Q: The target is the endoribonuclease YbeY from an Actinomycetes bacterium: MTVELVNRSGALIPENEIVSLIDFGIGYMELNPECEISMSFVDVQEMEELHIKWMQEDGPTDVLSFPMDMPEKKGDVVTLGDIVISPAVAAKQALDAGHSTEHEMYILVTHGLLHILGYDHADKDEEKIMFALQEKIVEEWKNK

The starting binder is an antibody Fv: VH: EVQLQESGTELVKPGASVKISCKASGYTLYPDQFHWVKQRPEQGLEWIGYIYLNDGDTKYNEKFKVKATLTADQSSSTAYMQLNSLTSEDSAVYFCKRVESGGGDRAYWGQGTTLTVSS VL: DIELTQSPSSLSASLGGKVTITCKASQDIKEYLGWYQHKPGKGPRLLIHYADHLQPGIPSRFRGSGSGRDYSFSISNLEGGDIATYYCLQLRNGRTFGGGTKLEIK

Here is the predicted structure of the unmutated complex.
């Protein structure tokens, strides 16, 4: 078990599926399965406080990622970082996108994982790589 | 690569309105915030407000609540700011800033739009 | 309506020297204060958040401190690349920039 998950949001979340998805994503990215990730699900107020404190930005956001360590050698066991998600913001995004809140949370969890691992979408090439990888991870996880 | 592209320099008359734009490249489905900042050489920087691209929710600096109207077009990944009842005090460089959601909270700045209000 | 009084409005210093800029808030802002570097033709660059937390990639010769209403920012071992205007920004309630400090290096 490589995932610590805390839900302080007051919303119902698919905890088992989210843990399974992160474990799958860690394996998919060829990391040691004992690598650790912390996940927190928070309400809008806590998300706003974290957004201001750590990013110097106000207003709620969907996910925050806090990278920690990266493996230096293949097989290293490290604490990769922390992912914080707002289920309320995810629900609003899911409505706008026309899919379930659960699906939106799967997207955000995977997106946060890839950011912790150093992926980004700062330009078109990075965007193509990151979103293709994100989509592939979620799809393969669902079909396994 | 240019991540944000603002509309070009504007020369306008007092009393008119102007609408300047800020277009992002990349995807647009997340709750990215678009901020606007006014720069005058002797007064420094002033935050105007922000808008969420996905749903159009806004927050304004009270000083600008009447002067500025923020809008967004999610389909074109473009934020807009309309400035009304222009005076010489509105002559400035206006920067847009995009704050990406999605964990990194990367911030991108536009190149600035110079607005000159002259009679 | 939180006001920030930033001092001084301009500074001139030597390469390798040290400068200090202060920012005083009209009310307690509970360390919700950032320091930005602004060079002509570019957007502002965040250097320090939450009063004293250095942004990733920013050298440790940049330092912030303070609490409550009183904050300071310093640059040690000044380099030519530090020529810029520096701003504090509060986020306790709304967003308010300080008046700016123009740094020149002789």
């Amino acid at each position: 078990m490589t995932v610590e998950l805390v839900n302080r949001s007051g919303a119902l979340i698919p905890e088992n599926e989210i843990v399974s998805l992160i474990d799958f994503g860690i394996g998919y990215m060829e990391l040691n399965p004992e690598c650790e990730i912390s996940m927190s699900f928070v309400d809008v107020q806590e998300m706003e406080e974290l957004h201001i404190k750590w990013m110097q930005e106000d207003g709620p956001t969907d996910v925050l990622s806090f990278p920690m360590d990266m493996p230096e050698k293949k097989g290293d066991v490290v604490t990769l970082g922390d992912i914080v998600i707002s289920p309320a913001v995810a629900a609003k995004q899911a409505l706008d996108a026309g899919h379930s809140t659960e699906h939106e949370m799967y997207i955000l969890v995977t997106h946060g994982l890839l950011h912790i691992l150093g992926y980004d979408h700062a330009d078109k090439d990075e965007e193509k790589i990151m979103f293709a990888l994100q989509e592939k991870i979620v799809e393969e996880w669902k079909n396994k | 690569e240019v991540q944000l592209q603002e509309s070009g320099t504007e020369l306008v008359k007092p009393g008119a309105s102007v609408k300047i734009s800020c277009k992002a490249s990349g995807y647009t489905l997340y709750p990215d915030q678009f901020h606007w900042v006014k720069q005058r050489p002797e007064q420094g920087l002033e935050w105007i407000g922000y808008i969420y691209l996905n749903d159009g929710d806004t927050k304004y600096n009270e000083k600008f609540k009447v002067k500025a109207t923020l809008t967004a077009d999610q389909s074109s990944s473009t934020a807009y700011m309309q400035l009304n009842s222009l005076t010489s005090e509105d002559s400035a460089v206006y920067f847009c800033k995009r704050v990406e959601s999605g964990g990194g909270d990367r911030a991108y700045w536009g190149q600035g739009t110079t607005l000159t209000v002259s009679s | 309506d939180i006001e920030l009084t930033q001092s001084p409005s301009s500074l001139s210093a030597s390469l390798g020297g040290k400068v200090t800029i202060t920012c005083k808030a009209s009310q307690d802002i509970k360390e919700y204060l950032g320091w930005y570097q602004h060079k002509p033709g570019k957007g502002p660059r965040l250097l320090i958040h939450y009063a004293d937390h250095l942004q990733p990639g920013i050298p440790s010769r940049f330092r912030g401190s303070g609490s409550g209403r009183d904050y300071s920012f310093s640059i040690s071992n000044l380099e030519g690349g530090d020529i810029a205007t520096y701003y504090c920004l509060q986020l306790r309630n709304g967003r308010t920039f300080g008046g700016g400090t123009k740094l020149e290096i002789k």

What does the site look like?

A: A helix carrying His51 to Met55 leads into an acidic loop, Gln56 to Asp62. Other helices contribute Lys92, Gln93, His115, Glu127 and Phe131, and a second loop runs from Gly118 to Asp123. Binder residues are marked HC or LC, for heavy or light chain, and numbered sequentially along each; unmarked residues are the target's. All structures and binding effects here come from a computer model, and none is measured.

Q: The starting design is the baseline. What does HC Q33I do?

A: HC Gln33 hydrogen-bonds to the backbone of Asp58. The predicted effect is negative, and the model cannot place the variant with confidence. Isoleucine has no polar side-chain group, so losing that bond to the loop is a plausible cause.

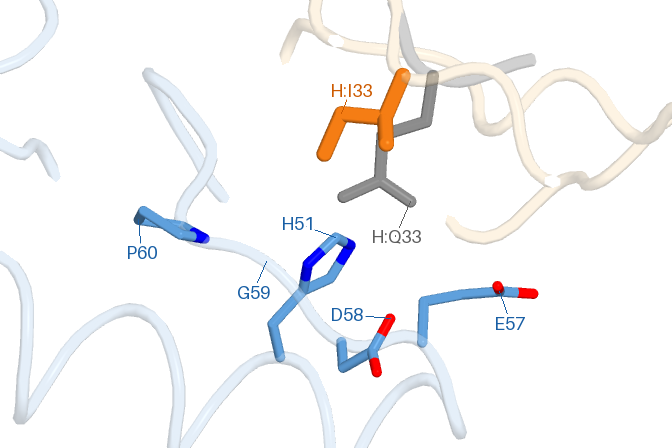
HC Q33I near Glu57, Asp58 and Pro60, with the old side chain gray, the new one orange and target residues blue. Only one of the repeated predictions is pictured each time, with dashes for its possible hydrogen bonds; the text goes by what most predictions agree on, which may be fewer bonds.

Q: What about HC K97G with LC Y32W/R95Q?

A: HC Lys97 forms a salt bridge with Glu57, and LC Tyr32 rests on Ile52 and Lys53. LC Arg95 pairs with Glu57 and Asp58 and bonds to the Gln56 backbone. This variant is less likely to bind, by the model, and has no reliable pose. Removing two positive charges beside an acidic loop may be costly, but the three mutations cannot be judged separately.

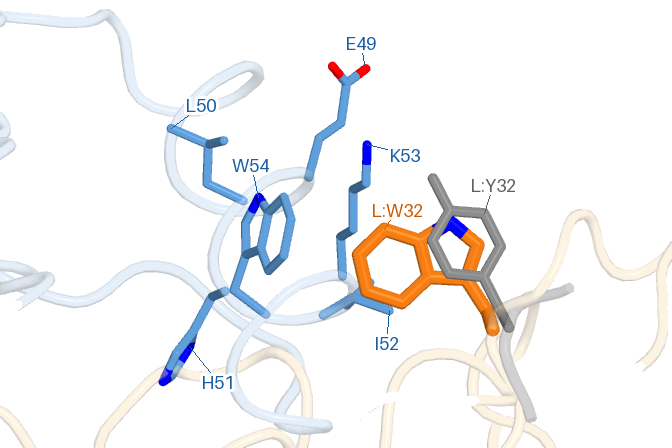
LC Y32W near Ile52 and Lys53, with the variant laid onto the earlier design's pose.

Q: And HC K97Y with LC L33T/Y50N?

A: HC Lys97 pairs with Glu57, LC Leu33 grazes Gln56, and LC Tyr50 lies against Lys53. Again the predicted effect is negative, with the placement uncertain. Tyrosine cannot supply the lysine's charge, and asparagine offers Lys53 less surface than a ring does. Either could contribute.

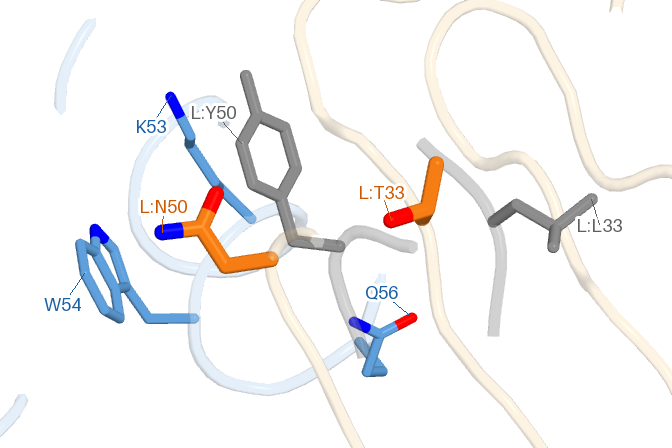
LC L33T/Y50N with Lys53, Trp54 and Gln56.

Q: How does HC Y108R with LC Y32N/G34A fare?

A: HC Tyr108 and LC Gly34 only brush Ala122 and Gln56, respectively, while LC Tyr32 covers Ile52 and Lys53. By the model, binding becomes less likely. No dependable pose emerges, so it is only an inference that the helix loses useful aromatic packing.

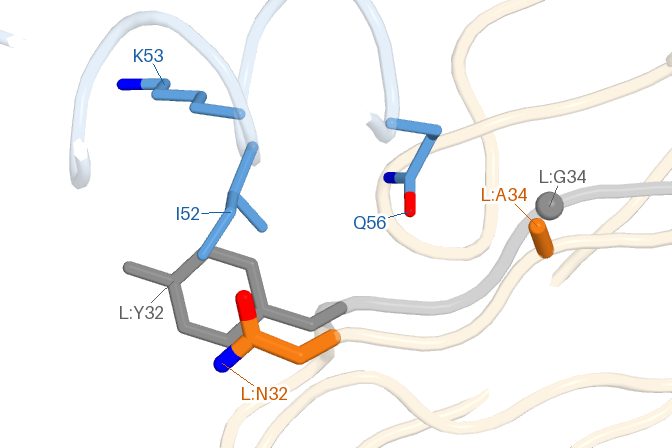
LC Y32N/G34A with Ile52, Lys53 and Gln56.

Q: What happens with HC N54S/E100T/D105Y?

A: HC Asn54 hydrogen-bonds to Asp96. HC Glu100 bonds to and packs against His121, but sits near the like charge of Asp120. HC Asp105 bonds to His51 and touches Met55. The combination has a negative predicted effect and leaves the pose unresolved. With several polar contacts altered together, the cause is unclear.

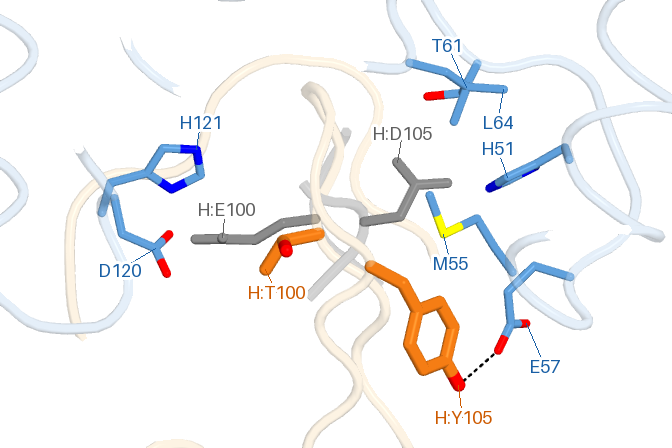
HC E100T/D105Y near His51, Met55, Asp120 and His121.

Q: What does HC P31T do alone?

A: HC Pro31 sits against Asp62 and Gln93. The predicted effect is positive, and this becomes the baseline. HC Thr31 packs on Val89 and Gln93, bonding to Gln93 through both side chain and backbone, while HC Arg106 gains packing on Asp120. Proline has neither a hydroxyl nor a backbone NH, so the added hydrogen-bonding capacity probably helps.

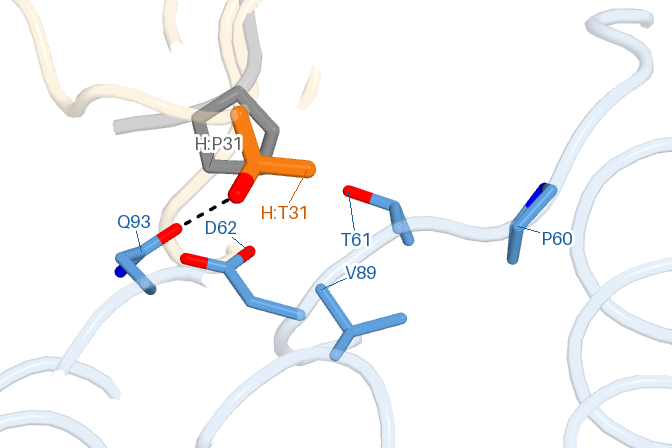
HC P31T with Asp62, Val89 and Gln93.

Q: From there, what about HC Y30K/G103K with LC R95N?

A: In this baseline HC Tyr30 packs on Ala97, and HC Gly103 makes a backbone-to-backbone bond with Val63. LC Arg95 still engages Gln56, Glu57 and Asp58. The variant is more likely to bind, by the model, so all three mutations carry forward.

HC Lys103 lies against His115 and His121, LC Asn95 hydrogen-bonds to Asp58, and HC Lys30 makes only glancing contacts. Elsewhere, HC Tyr50 gains packing on Gly59 and HC Lys59 on Asp58, and the LC Leu89 backbone bonds to Gln56. HC Glu100 is no longer close to Asp120, though HC Arg106 loses its packing there. New contacts and less repulsion may explain the gain, which belongs to the set. The salt bridges of LC Arg95 are evidently dispensable in this setting.

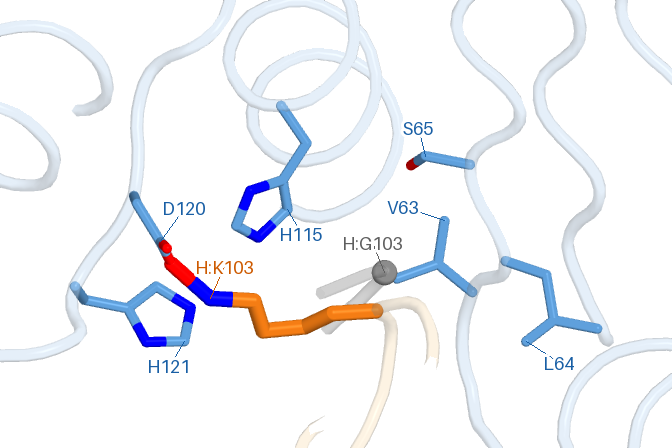
HC G103K near Val63, His115, Asp120 and His121.

Q: How does HC K103L/D105E compare?

A: HC Lys103 contacts His115 and His121, and HC Asp105 now just skims Met55. The predicted effect is about neutral, so the baseline stays. HC Leu103 keeps only the His115 contact, while the longer HC Glu105 bonds to His51 and packs on it and Met55. A loss and a gain may cancel.

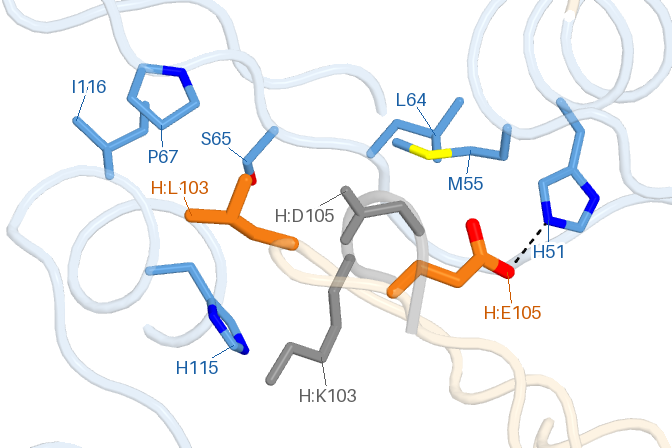
HC K103L/D105E with His51, Met55 and His115.

Q: And HC D57L/G104R?

A: HC Asp57 has a salt bridge with Lys92, and HC Gly104 lightly touches Met55. By the model, this variant is much less likely to bind, and it finds no convincing pose. Leucine gives up the charge pair, and arginine adds bulk where there may be little room.

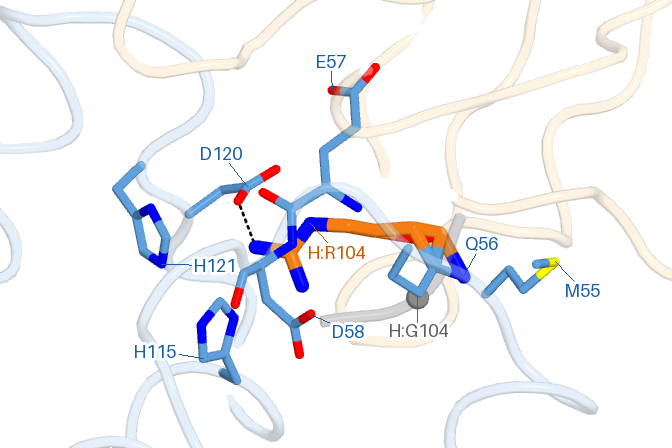
HC G104R near Met55, Glu57, His115 and Asp120.

Q: What comes of HC G102T with LC Y32D/N95L?

A: HC Gly102 brushes Thr61, Asp62, Val63 and His115. LC Tyr32 packs on Ile52, and LC Asn95 bonds to Asp58. The predicted effect is strongly negative, with no trustworthy placement. Aspartate is a poor partner for Ile52, leucine cannot replace the bond to Asp58, and threonine may constrain the binder's loop. Their shares are unknown.

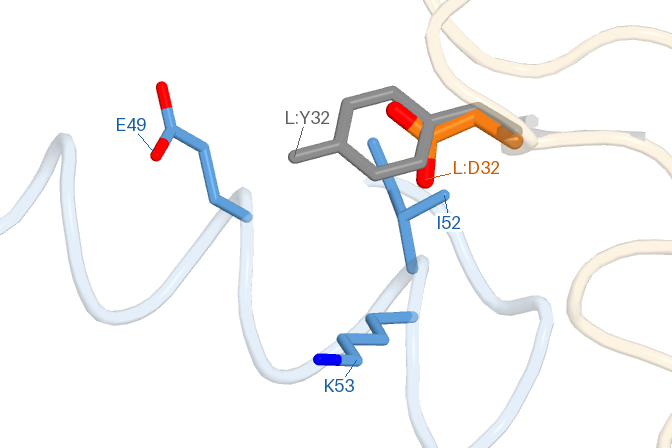
LC Y32D near Glu49, Ile52 and Lys53, with the variant laid onto the earlier design's pose.

Q: What does HC V99I do?

A: HC Val99 packs against Glu57. The mutation makes binding far less likely, by the model. HC Ile99 still touches Glu57, and the only contact lost is the packing of HC Lys59 on Asp58. That hardly explains so large a drop, though the fit may be too tight for an extra carbon.

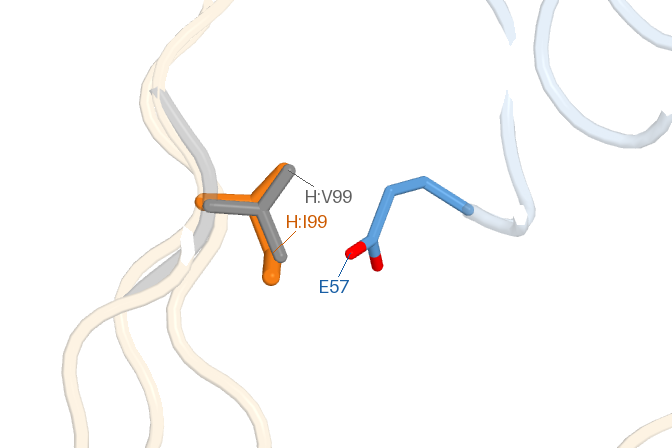
HC V99I beside Glu57.

Q: And HC G104M?

A: HC Gly104 has only its faint contact with Met55. The predicted effect is large and negative, and the pose is uncertain. This isolates the position: methionine alone is enough to hurt. Together with the arginine trial, it suggests that long side chains do not fit, or that the loop needs glycine's backbone freedom.

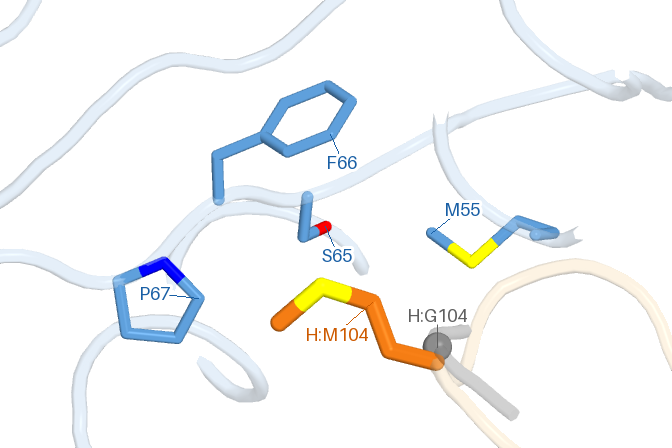
HC G104M near Met55, Ser65 and Phe66, with the variant laid onto the earlier design's pose.

Q: What about HC Q33Y/E100Q?

A: HC Gln33 bonds to the Asp58 backbone, and HC Glu100 makes slight contact with His121. This variant is much more likely to bind, by the model, and becomes the baseline.

HC Tyr33 packs on Gly59 and Pro60 and bonds to the Pro60 backbone, as HC Tyr52 loses its bond there. HC Gln100 only grazes His121 and Ala122. HC Asn54 gains a bond to Gln93, and HC Lys103 gains packing on Gly118 and Tyr119. Unlike isoleucine, tyrosine can both cover the loop and hydrogen-bond to it. Removing a negative charge in the region of Asp120 may also help, and the trial does not separate the two.

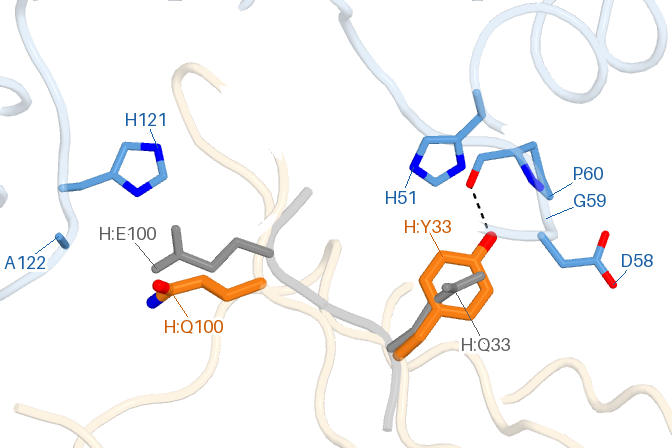
HC Q33Y/E100Q with Asp58, Gly59, Pro60, His121 and Ala122.

Q: How does HC K97R/S101E/D105E fare?

A: HC Lys97 pairs with Glu57, and HC Ser101 brushes His121. HC Asp105 bonds to His51 and packs on Met55 and Glu57. A strongly negative effect is predicted, without a reliable pose. HC D105E was part of a neutral pair earlier, which casts some suspicion on the other mutations. Arginine keeps the charge but changes its shape, and HC Glu101 adds an acid facing an acidic site.

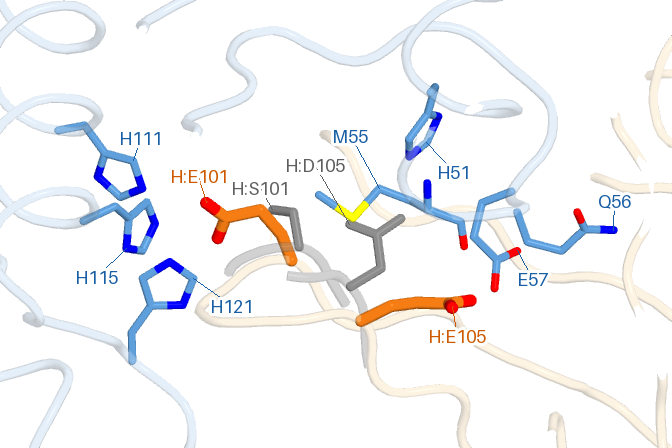
HC S101E/D105E near His51, Met55 and His121, with the variant laid onto the earlier design's pose.

Q: And HC N54T/G102W with LC L91Y?

A: HC Asn54 bonds to and packs on Gln93. HC Gly102 skims His115, Asp120 and His121, and LC Leu91 nestles against Ile52, Gln56 and Glu57. Binding is far less likely, by the model, and the placement is again uncertain. Two large rings may crowd the interface, and threonine may not reach Gln93.

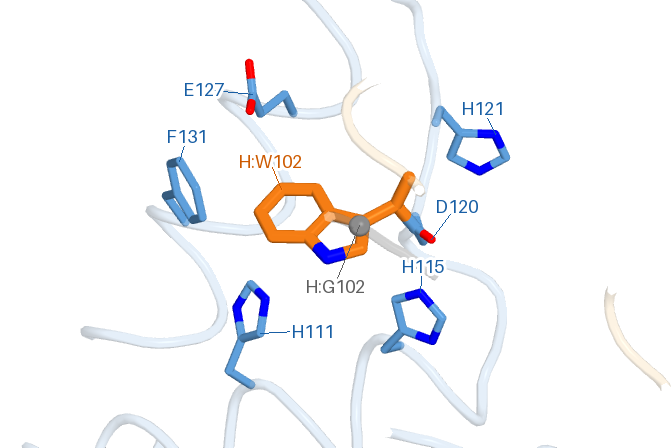
HC G102W near His115, Asp120 and His121.

Q: Which design is best overall?

A: The one carrying HC Y30K/P31T/Q33Y/E100Q/G103K and LC R95N. It has a confidently modelled interface and is predicted to be much more likely to bind than the start: VH: EVQLQESGTELVKPGASVKISCKASGYTLKTDYFHWVKQRPEQGLEWIGYIYLNDGDTKYNEKFKVKATLTADQSSSTAYMQLNSLTSEDSAVYFCKRVQSGKGDRAYWGQGTTLTVSS VL: DIELTQSPSSLSASLGGKVTITCKASQDIKEYLGWYQHKPGKGPRLLIHYADHLQPGIPSRFRGSGSGRDYSFSISNLEGGDIATYYCLQLRNGNTFGGGTKLEIK

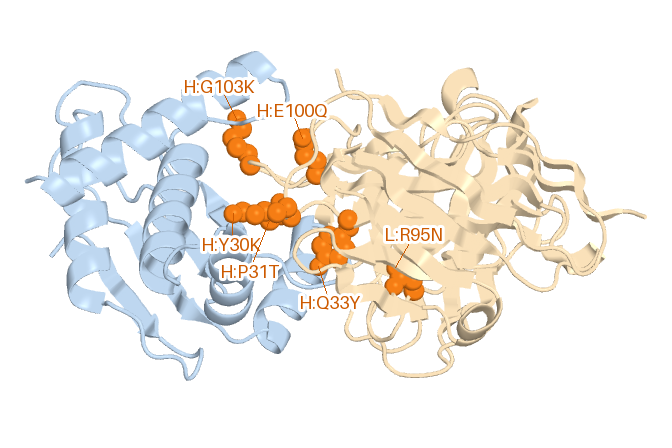
The final complex, with the target pale blue, the binder pale orange and side chains that differ from the start as orange spheres.

Q: What does this target want from a binder?

A: The predictions favor close engagement of the loop from Gln56 to Pro60. HC Lys97 and HC Lys59 supply positive charges for Glu57 and Asp58, LC Asn95 adds a hydrogen bond, and HC Tyr33 and HC Tyr50 provide rings. LC Tyr32, LC Tyr50 and LC Leu91 cover the neighboring helix, where HC Asp105 bonds to His51.

Around Asp120, the best design offers basic HC Lys103 and HC Arg106, with neutral HC Gln100. Lys92 takes an acid, HC Asp55, and Gln93 suits small polar partners such as HC Thr31, when introduced, and HC Asn54. HC Tyr27 and HC Leu29 cover Glu127 and Phe131.

The clearest things to avoid, from single mutations, are isoleucine at HC 33 or HC 99 and a long side chain at HC 104. Replacing HC Lys97, HC Gly102 or LC Tyr32 is also disfavored by the model, though that evidence comes only from combined mutations.